A binder for this site on a Rap1a immunity protein domain-containing protein has to cover a largely nonpolar helical surface while accommodating the charged and polar groups around it. Proline, methionine and isoleucine side chains fill the middle, an arginine stands at one end, and aromatic rings mix with aspartates at the other.

Target sequence: MITRKTLISKLIFAATASFPQLSASQDFTSATVLDWDPVSQNALFQPSITMTNIVAMRTGEHDQIVTCINDWYGTEDQQAERHDEILRVLADYPEHHPQGIILAVIEKACGKF

The starting design was a 63-residue minibinder with two helices joined by a loop.

Starting sequence: MSKKAIKLINKGLKNLDKLDEVVDKLHKQGKLSDEEKKELKEFAKAMKDEARKLKKEIEEEMN

The two are predicted to dock like this:
Amino acid sequence: MITRKTLISKLIFAATASFPQLSASQDFTSATVLDWDPVSQNALFQPSITMTNIVAMRTGEHDQIVTCINDWYGTEDQQAERHDEILRVLADYPEHHPQGIILAVIEKACGKF
Amino acid sequence: MSKKAIKLINKGLKNLDKLDEVVDKLHKQGKLSDEEKKELKEFAKAMKDEARKLKKEIEEEMN
Repeated sequence: MITRKTLISKLIFAATASFPQLSASQDFTSATVLDWDPVSQNALFQPSITMTNIVAMRTGEHDQIVTCINDWYGTEDQQAERHDEILRVLADYPEHHPQGIILAVIEKACGKF
Repeated sequence: MSKKAIKLINKGLKNLDKLDEVVDKLHKQGKLSDEEKKELKEFAKAMKDEARKLKKEIEEEMN
């Protein structure tokens, strides 16, 4: 049996397996992603953001966050701006796991889960 | 939550398929280690599995 809290924890765990403070073993860092071409960078950012939105939607307890992400990441121009913002933050924290940085950017814009 | 949610989930699945392809490309180019490739492949698989479960649950609720 899986409760709502258990489902949230599993998805947060999948995303938060990238927690910056748990990345001590980590060859995979923000610096790694910064060395990629833009198409490859976008291929990491898009699903990281979209899956965060899907997780928020599944719980039903985060309707405001879902609406915010949709408004924040809705148009192609907005997506380009958000990716540029993520890249700037990755550059400031080159030793951190990039998906943890992506989650922090979403939380700053739309609130914590 | 019904039809819009399914559209978002399908978009997420498509994005995860693209990530799988890009991970293989980056690894072949030497820009992603064996362990980094494994981590991202596991992420993509886990997220696709959860997205498919949610999609099925929503489809069942629509009926």

All structures and outcomes described here were predicted by computation, and none was tested at the bench. Residues belong to the binder unless marked as the target's.

## Variant 1: positions 11 and 54

The predicted interaction of the K11->D + L54->E variant was far weaker than that of the starting design. On helix 1, K11 had only grazed target Q79, and aspartate found no steady partner. On helix 2, E54 kept leucine's packing against target R58 and added a salt bridge, while M47 lost target L11. The new charge pair was evidently not enough to offset the cost of these swaps.

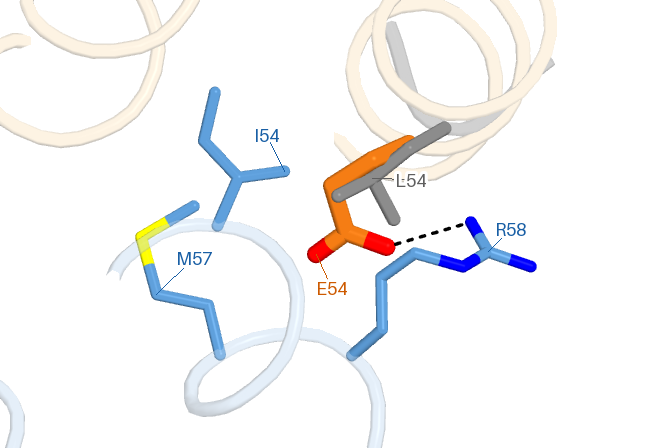
L54->E beside target I54, M57 and R58, with the old side chain in gray, the new one in orange and target residues in blue. Throughout, dashed lines are the polar contacts of just the one model drawn; some don't hold up in repeat predictions, and the text doesn't count them.

## Variant 2: positions 1 and 5

Against the target, the M1->W + A5->I form was predicted to perform far worse than the starting design. Position 1 made no lasting contact with either side chain, and I5 rested on target M57 as alanine had. Farther away, K31 lost its hydrogen bond to the target D35 backbone and M47 left target L11. The local contacts did not explain the drop.

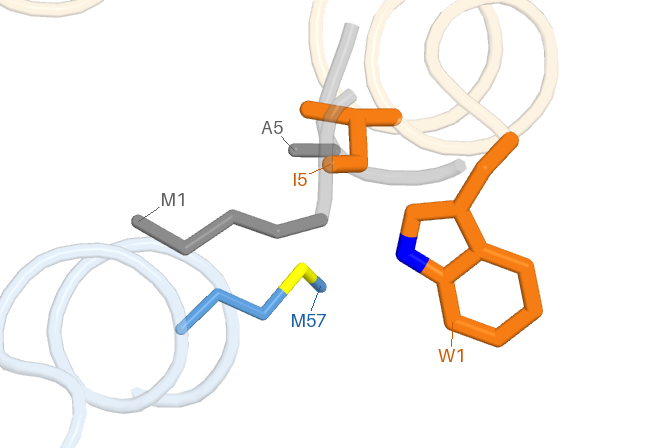
A5->I and M1->W, shown with target M57.

## Variant 3: positions 5 and 26

Next came A5->G + L26->Y, which badly hurt predicted binding relative to the start. Glycine gave up the contact with target M57 and may also have loosened helix 1. Y26 still lay against target W36 and S40 and added hydrogen bonds to target D37 and S40, but K31 in the loop lost its bonds to target D35 and W36. The ring may have gained its contacts at the loop's expense.

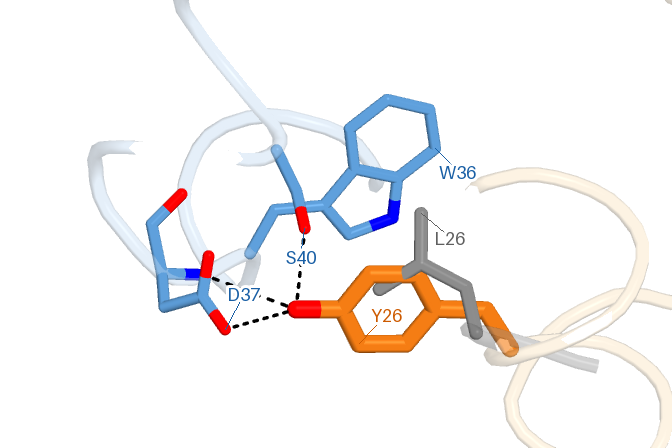
L26->Y with target W36, D37 and S40.

## Variant 4: positions 19 and 39

Within the binding region, L19->F + E39->D strongly disfavored predicted binding compared with the start. L19 had covered target P47, and E39 had hydrogen-bonded to target H97. The variant could not be placed reliably on the target, so there were no trustworthy new contacts to explain the loss.

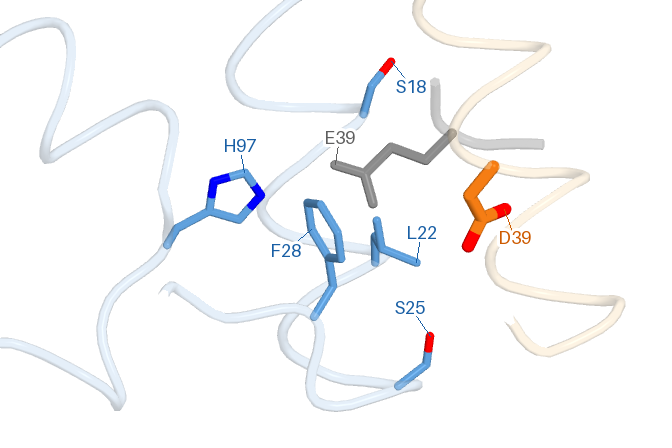
E39->D with target S18, L22, S25, F28 and H97.

## Variant 5: positions 9 and 36

The modelled interaction of I9->L + E36->W lost much of the starting design's strength. L9 preserved the contact with target I54. Early in helix 2, tryptophan still met target F28 but dropped glutamate's hydrogen bonds to that residue's backbone and to target T32. The binder shifted, losing links to target D35, H97 and L11, which suggested that the large ring fitted poorly.

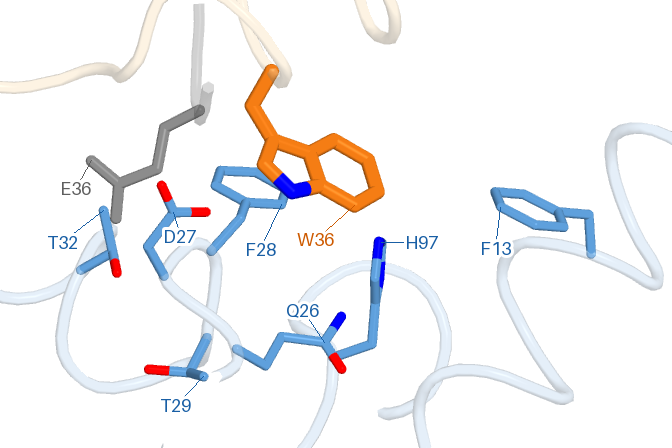
E36->W with nearby target residues including D27, F28, T32 and H97.

## Variant 6: positions 8 and 50

The L8->A + E50->M form performed worse than the start in the predictions. L8 had spanned target T50, N53 and I54, whereas alanine only brushed target I54 and M57. M50 lay against target V55 and R58, giving up glutamate's salt bridge to that arginine and its contact with target L11. Either thinner packing or the missing charge could have been responsible.

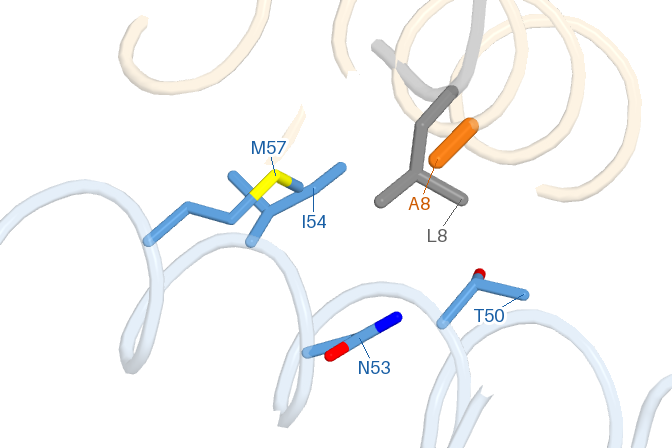
L8->A facing target T50, N53, I54 and M57.

## Variant 7: positions 35 and 36

The next pair, E35->S + E36->S, helped predicted binding relative to the start. E35 had no steady partner, while S35 lightly touched target D27. S36 stayed against target F28 without glutamate's hydrogen bonds, and S33 in the loop gained a hydrogen bond to target D27. Replacing acidic side chains with small hydroxyl-bearing ones plausibly eased the approach to this aspartate. Both swaps were carried forward in the best design so far.

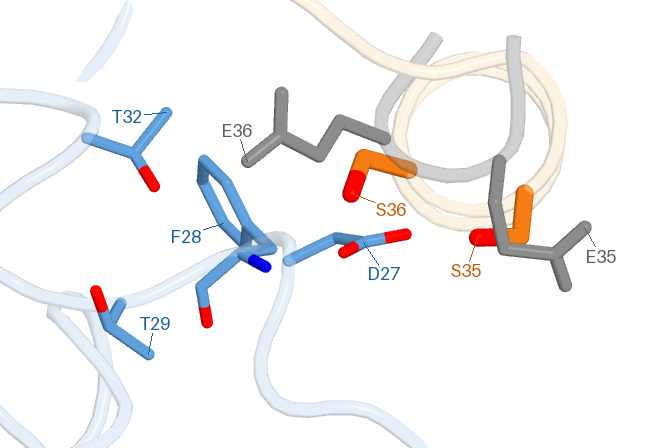
E35->S and E36->S near target D27, F28, T29 and T32.

## Variant 8: positions 15 and 54

At the interface, N15->Q + L54->I favored predicted binding over the best design so far. Like asparagine, Q15 lay on target Q46 and P47 and hydrogen-bonded to target T50. Like leucine, the binder's I54 leaned on target R58. Nearby, E50 picked up target L11 and A51 picked up target M51, although L32 left target W36. Helix 2 may have seated better, but neither swap could be credited alone. Both joined the serines in the best design so far.

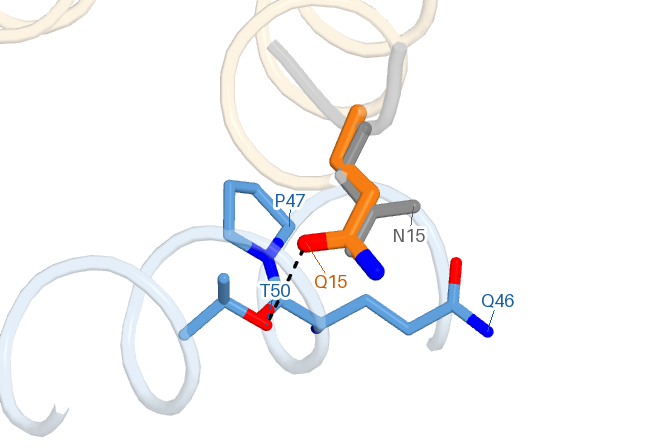
N15->Q against target Q46, P47 and T50.

## Variant 9: positions 9 and 32

The computed interaction of I9->Y + L32->F was far weaker than that of the best design so far. Both rings reached more of the target, Y9 adding target M57 and F32 adding target T32 and W36. However, L16 lost target M51, M47 lost target L11, and the K31 backbone lost its bond to target W36. The extra bulk may have disturbed the fit elsewhere.

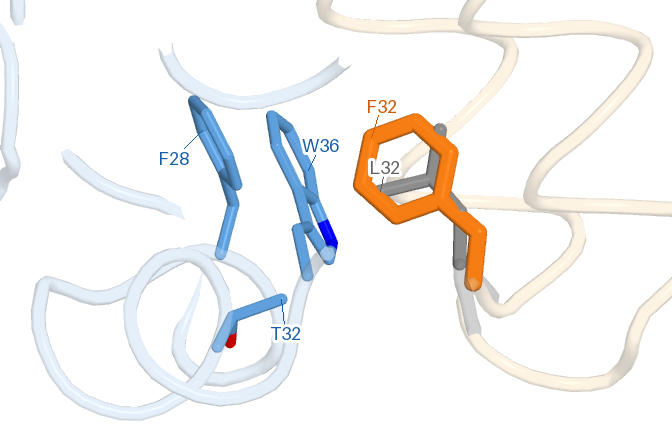
L32->F among target F28, T32 and W36.

## Variant 10: positions 25 and 43

Against the target, the K25->F + F43->M form was predicted to perform on a par with the best design so far, and it was not kept. F25 only skimmed target D37 and S40, where lysine had made a salt bridge and a hydrogen bond. M43 took over phenylalanine's contact with target Q99. The lysine's bonds appeared dispensable, unless methionine compensated for them.

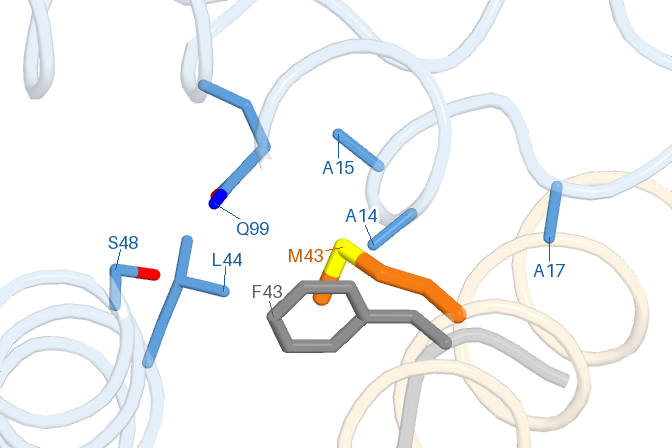
F43->M with surrounding target residues including L44, S48 and Q99.

## Variant 11: positions 15 and 36

Then came Q15->H + S36->Y, which hurt predicted binding relative to the best design so far. Histidine stayed on the same patch but lost the hydrogen bond to target T50. Y36 lay against target F28 and W36 without serine's bond to target D27, while L32 and L40 both came off target F28. Tyrosine may have crowded out its neighbours.

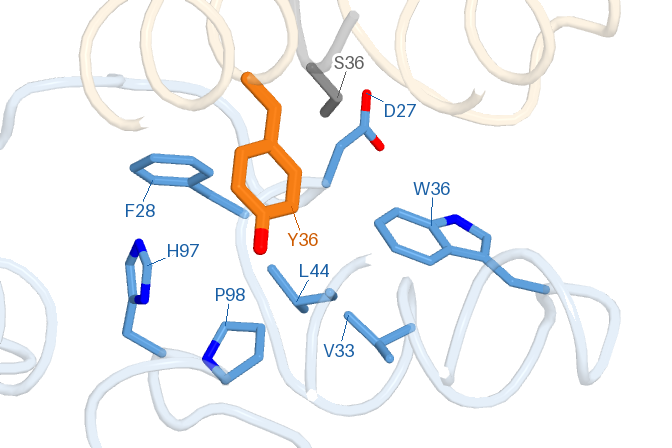
S36->Y with nearby target residues including D27, F28 and W36.

## Variant 12: positions 8 and 16

On the binding face of helix 1, L8->M + L16->D disfavored modelled binding compared with the best design so far. M8 exchanged target T50 for target M57. L16 had covered target P47 and M51, but aspartate hardly reached the proline and left the methionine. A carboxylate facing this nonpolar patch was a likely cost, though it was not tested alone.

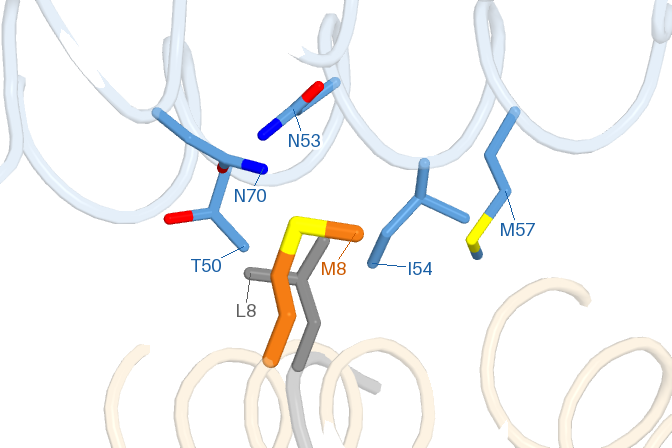
L8->M with target T50, N53, I54, M57 and N70.

## Variant 13: positions 26 and 43

The predicted interaction of L26->Q + F43->D roughly kept the strength of the best design so far, without replacing it. Q26 retained leucine's packing and added hydrogen bonds to target W36, D37 and S40. D43 lost target Q99 and found no other steady contact. Either both swaps mattered little, or their effects cancelled.

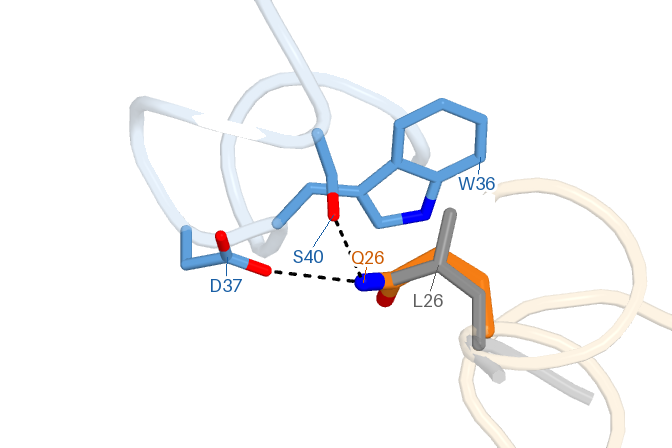
L26->Q beside target W36, D37 and S40.

## Variant 14: positions 22 and 50

The V22->A + E50->L form was computed to perform about as well as the best design so far, and it was set aside. A22 loosened valine's contact with target S40 and A43, while L19 picked up the latter, perhaps compensating. L50 left target L11 and only grazed target M51 and V55, so its nonpolar side chain added little packing.

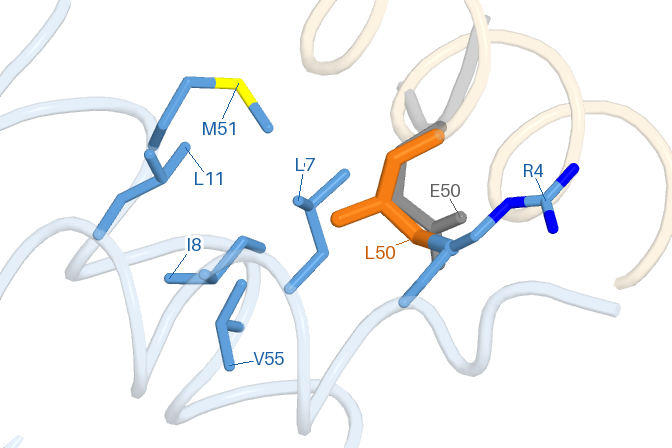
E50->L with nearby target residues including L11, M51 and V55.

## Variant 15: positions 39 and 40

The neighbouring swaps E39->D + L40->A hurt predicted binding against the best design so far. E39 had touched target F28 and hydrogen-bonded to target H97, whereas the shorter aspartate bonded to target S25. A40 still met target F28, but M47 and E50 lost target L11. This stretch of helix 2 may have needed the reach of at least one longer side chain.

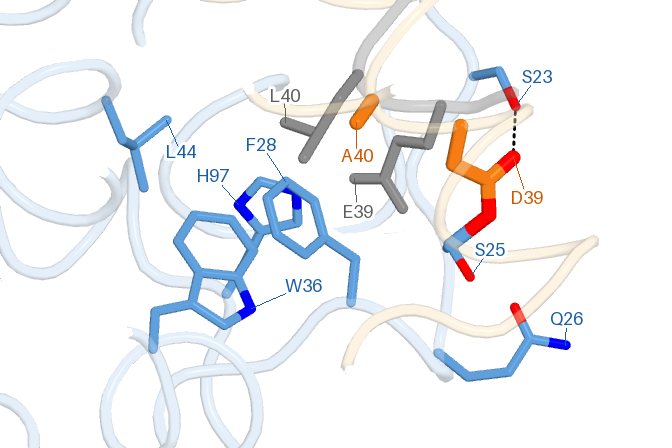
E39->D and L40->A with target residues including S25, F28 and H97.

## Variant 16: positions 15 and 50

Within the binding region, Q15->I + E50->P strongly disfavored predicted binding relative to the best design so far. Isoleucine remained on target Q46 and P47 but could not hydrogen-bond to target T50. P50 lost target L11, and contacts with target I54 and Q99 also disappeared. Proline lacks the backbone hydrogen that a helix relies on, so it may have distorted helix 2.

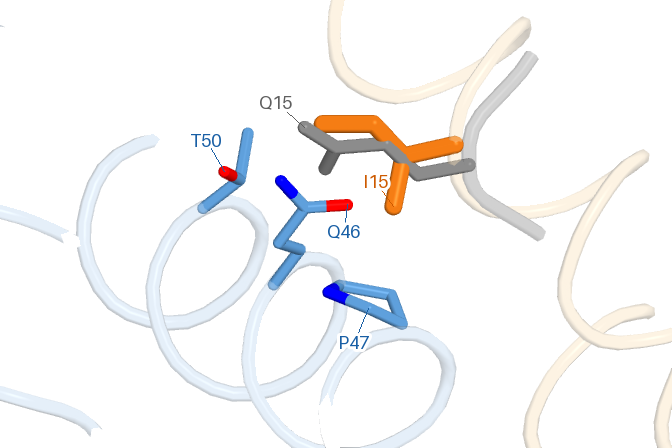
Q15->I against target Q46, P47 and T50.

## Variant 17: positions 26 and 36

The modelled interaction of L26->W + S36->A fell far below that of the best design so far. W26 kept leucine's partners and hydrogen-bonded to target S40. A36 lost serine's bond to target D27 and scarcely reached target F28. In the loop, K31 lost its backbone bond to target W36 and L32 left target F28. Both the added bulk and the missing hydroxyl could have unsettled this end.

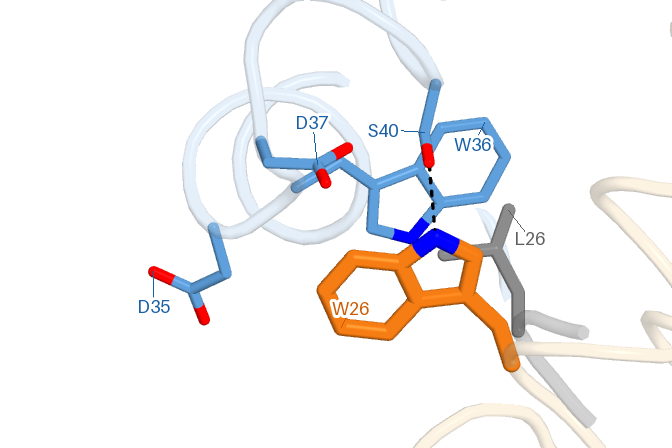
L26->W with target D35, W36, D37 and S40.

## Variant 18: positions 15 and 18

Against the target, the Q15->M + K18->N form was predicted to perform much like the best design so far, which stayed unchanged. M15 lay across target Q46, P47 and T50 without glutamine's hydrogen bond, suggesting that a long, flexible side chain could do without it. Position 18 had only glancing contact with target A43 before and after.

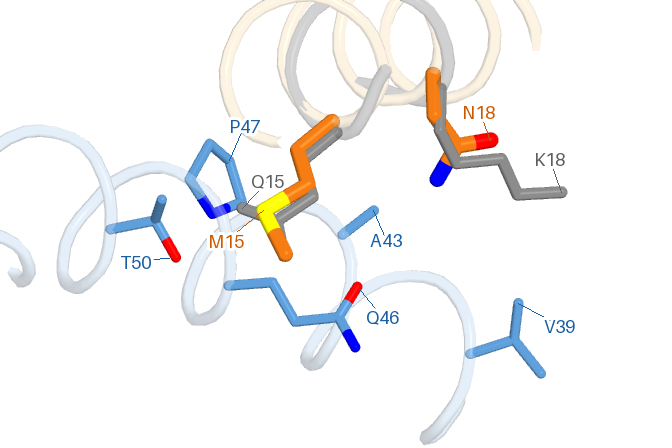
Q15->M and K18->N along target V39, A43, Q46, P47 and T50.

## Variant 19: positions 26 and 32

The pair L26->I + L32->I left predicted binding about level with the best design so far and was not adopted. I26 held target W36 but lost target S40, while position 32 moved from target F28 to target W36. L40 also gained that tryptophan, and K31 lost its backbone bond to it. Similarly sized aliphatic side chains seemed able to rearrange here at little cost.

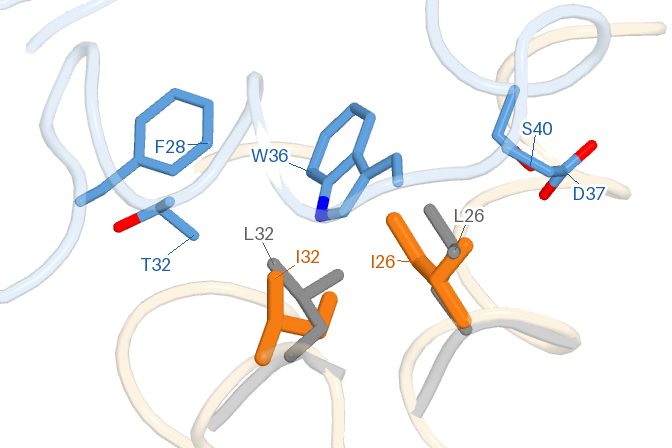
L26->I and L32->I with target F28, T32, W36, D37 and S40.

## What the predictions favored

The best design overall was variant 8, carrying N15->Q + E35->S + E36->S + L54->I. Its predicted binding was far better than the starting design's, and its interface was modelled with confidence.

Final sequence: MSKKAIKLINKGLKQLDKLDEVVDKLHKQGKLSDSSKKELKEFAKAMKDEARKIKKEIEEEMN

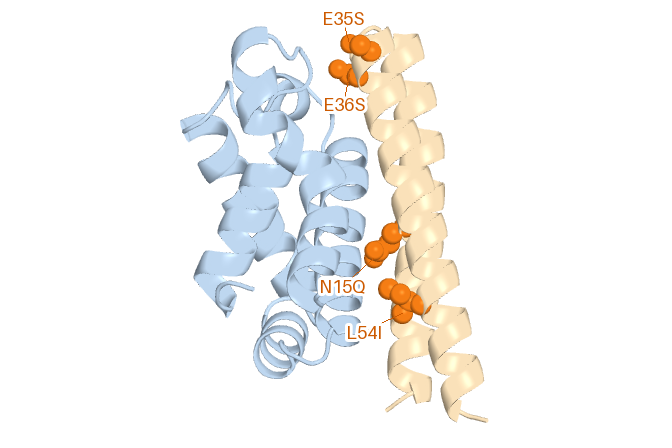
The whole final complex, with the target in pale blue, the binder in pale orange and side chains that differ from the start as orange spheres.

Because swaps always came in pairs, preferences at single positions remain inferences. In the middle of the site, the predictions favored nonpolar side chains of modest size. A5, L8, I9, L16 and L19 covered the target helix from L44 to M57, while M47 and A51 closed on target M51. Position 15 suited a long, flexible glutamine or methionine. At one end, the binder's I54 lay against target R58 and E57 supplied the salt bridge.

At the other end, the predictions favored small polar side chains, with S33, S35 and S36 hydrogen-bonding to target D27. They also favored aliphatic residues at 32 and 40 near the target's aromatic rings, and a glutamate at 39 long enough to reach target H97. K31 linked the loop to target D35 and W36, and position 26 accepted leucine, isoleucine or glutamine. Positions 18, 22, 25 and 43 tolerated the swaps tried.

The predictions argued against aromatic rings at 26, 32 and 36, charge at 16, shortened side chains at 8, 39 and 40, and glycine or proline within the helices. An added hydrogen bond or salt bridge was no guarantee of improvement, and the favored designs were those that kept the nonpolar middle covered while meeting target D27 with small, uncharged hydrogen-bond donors.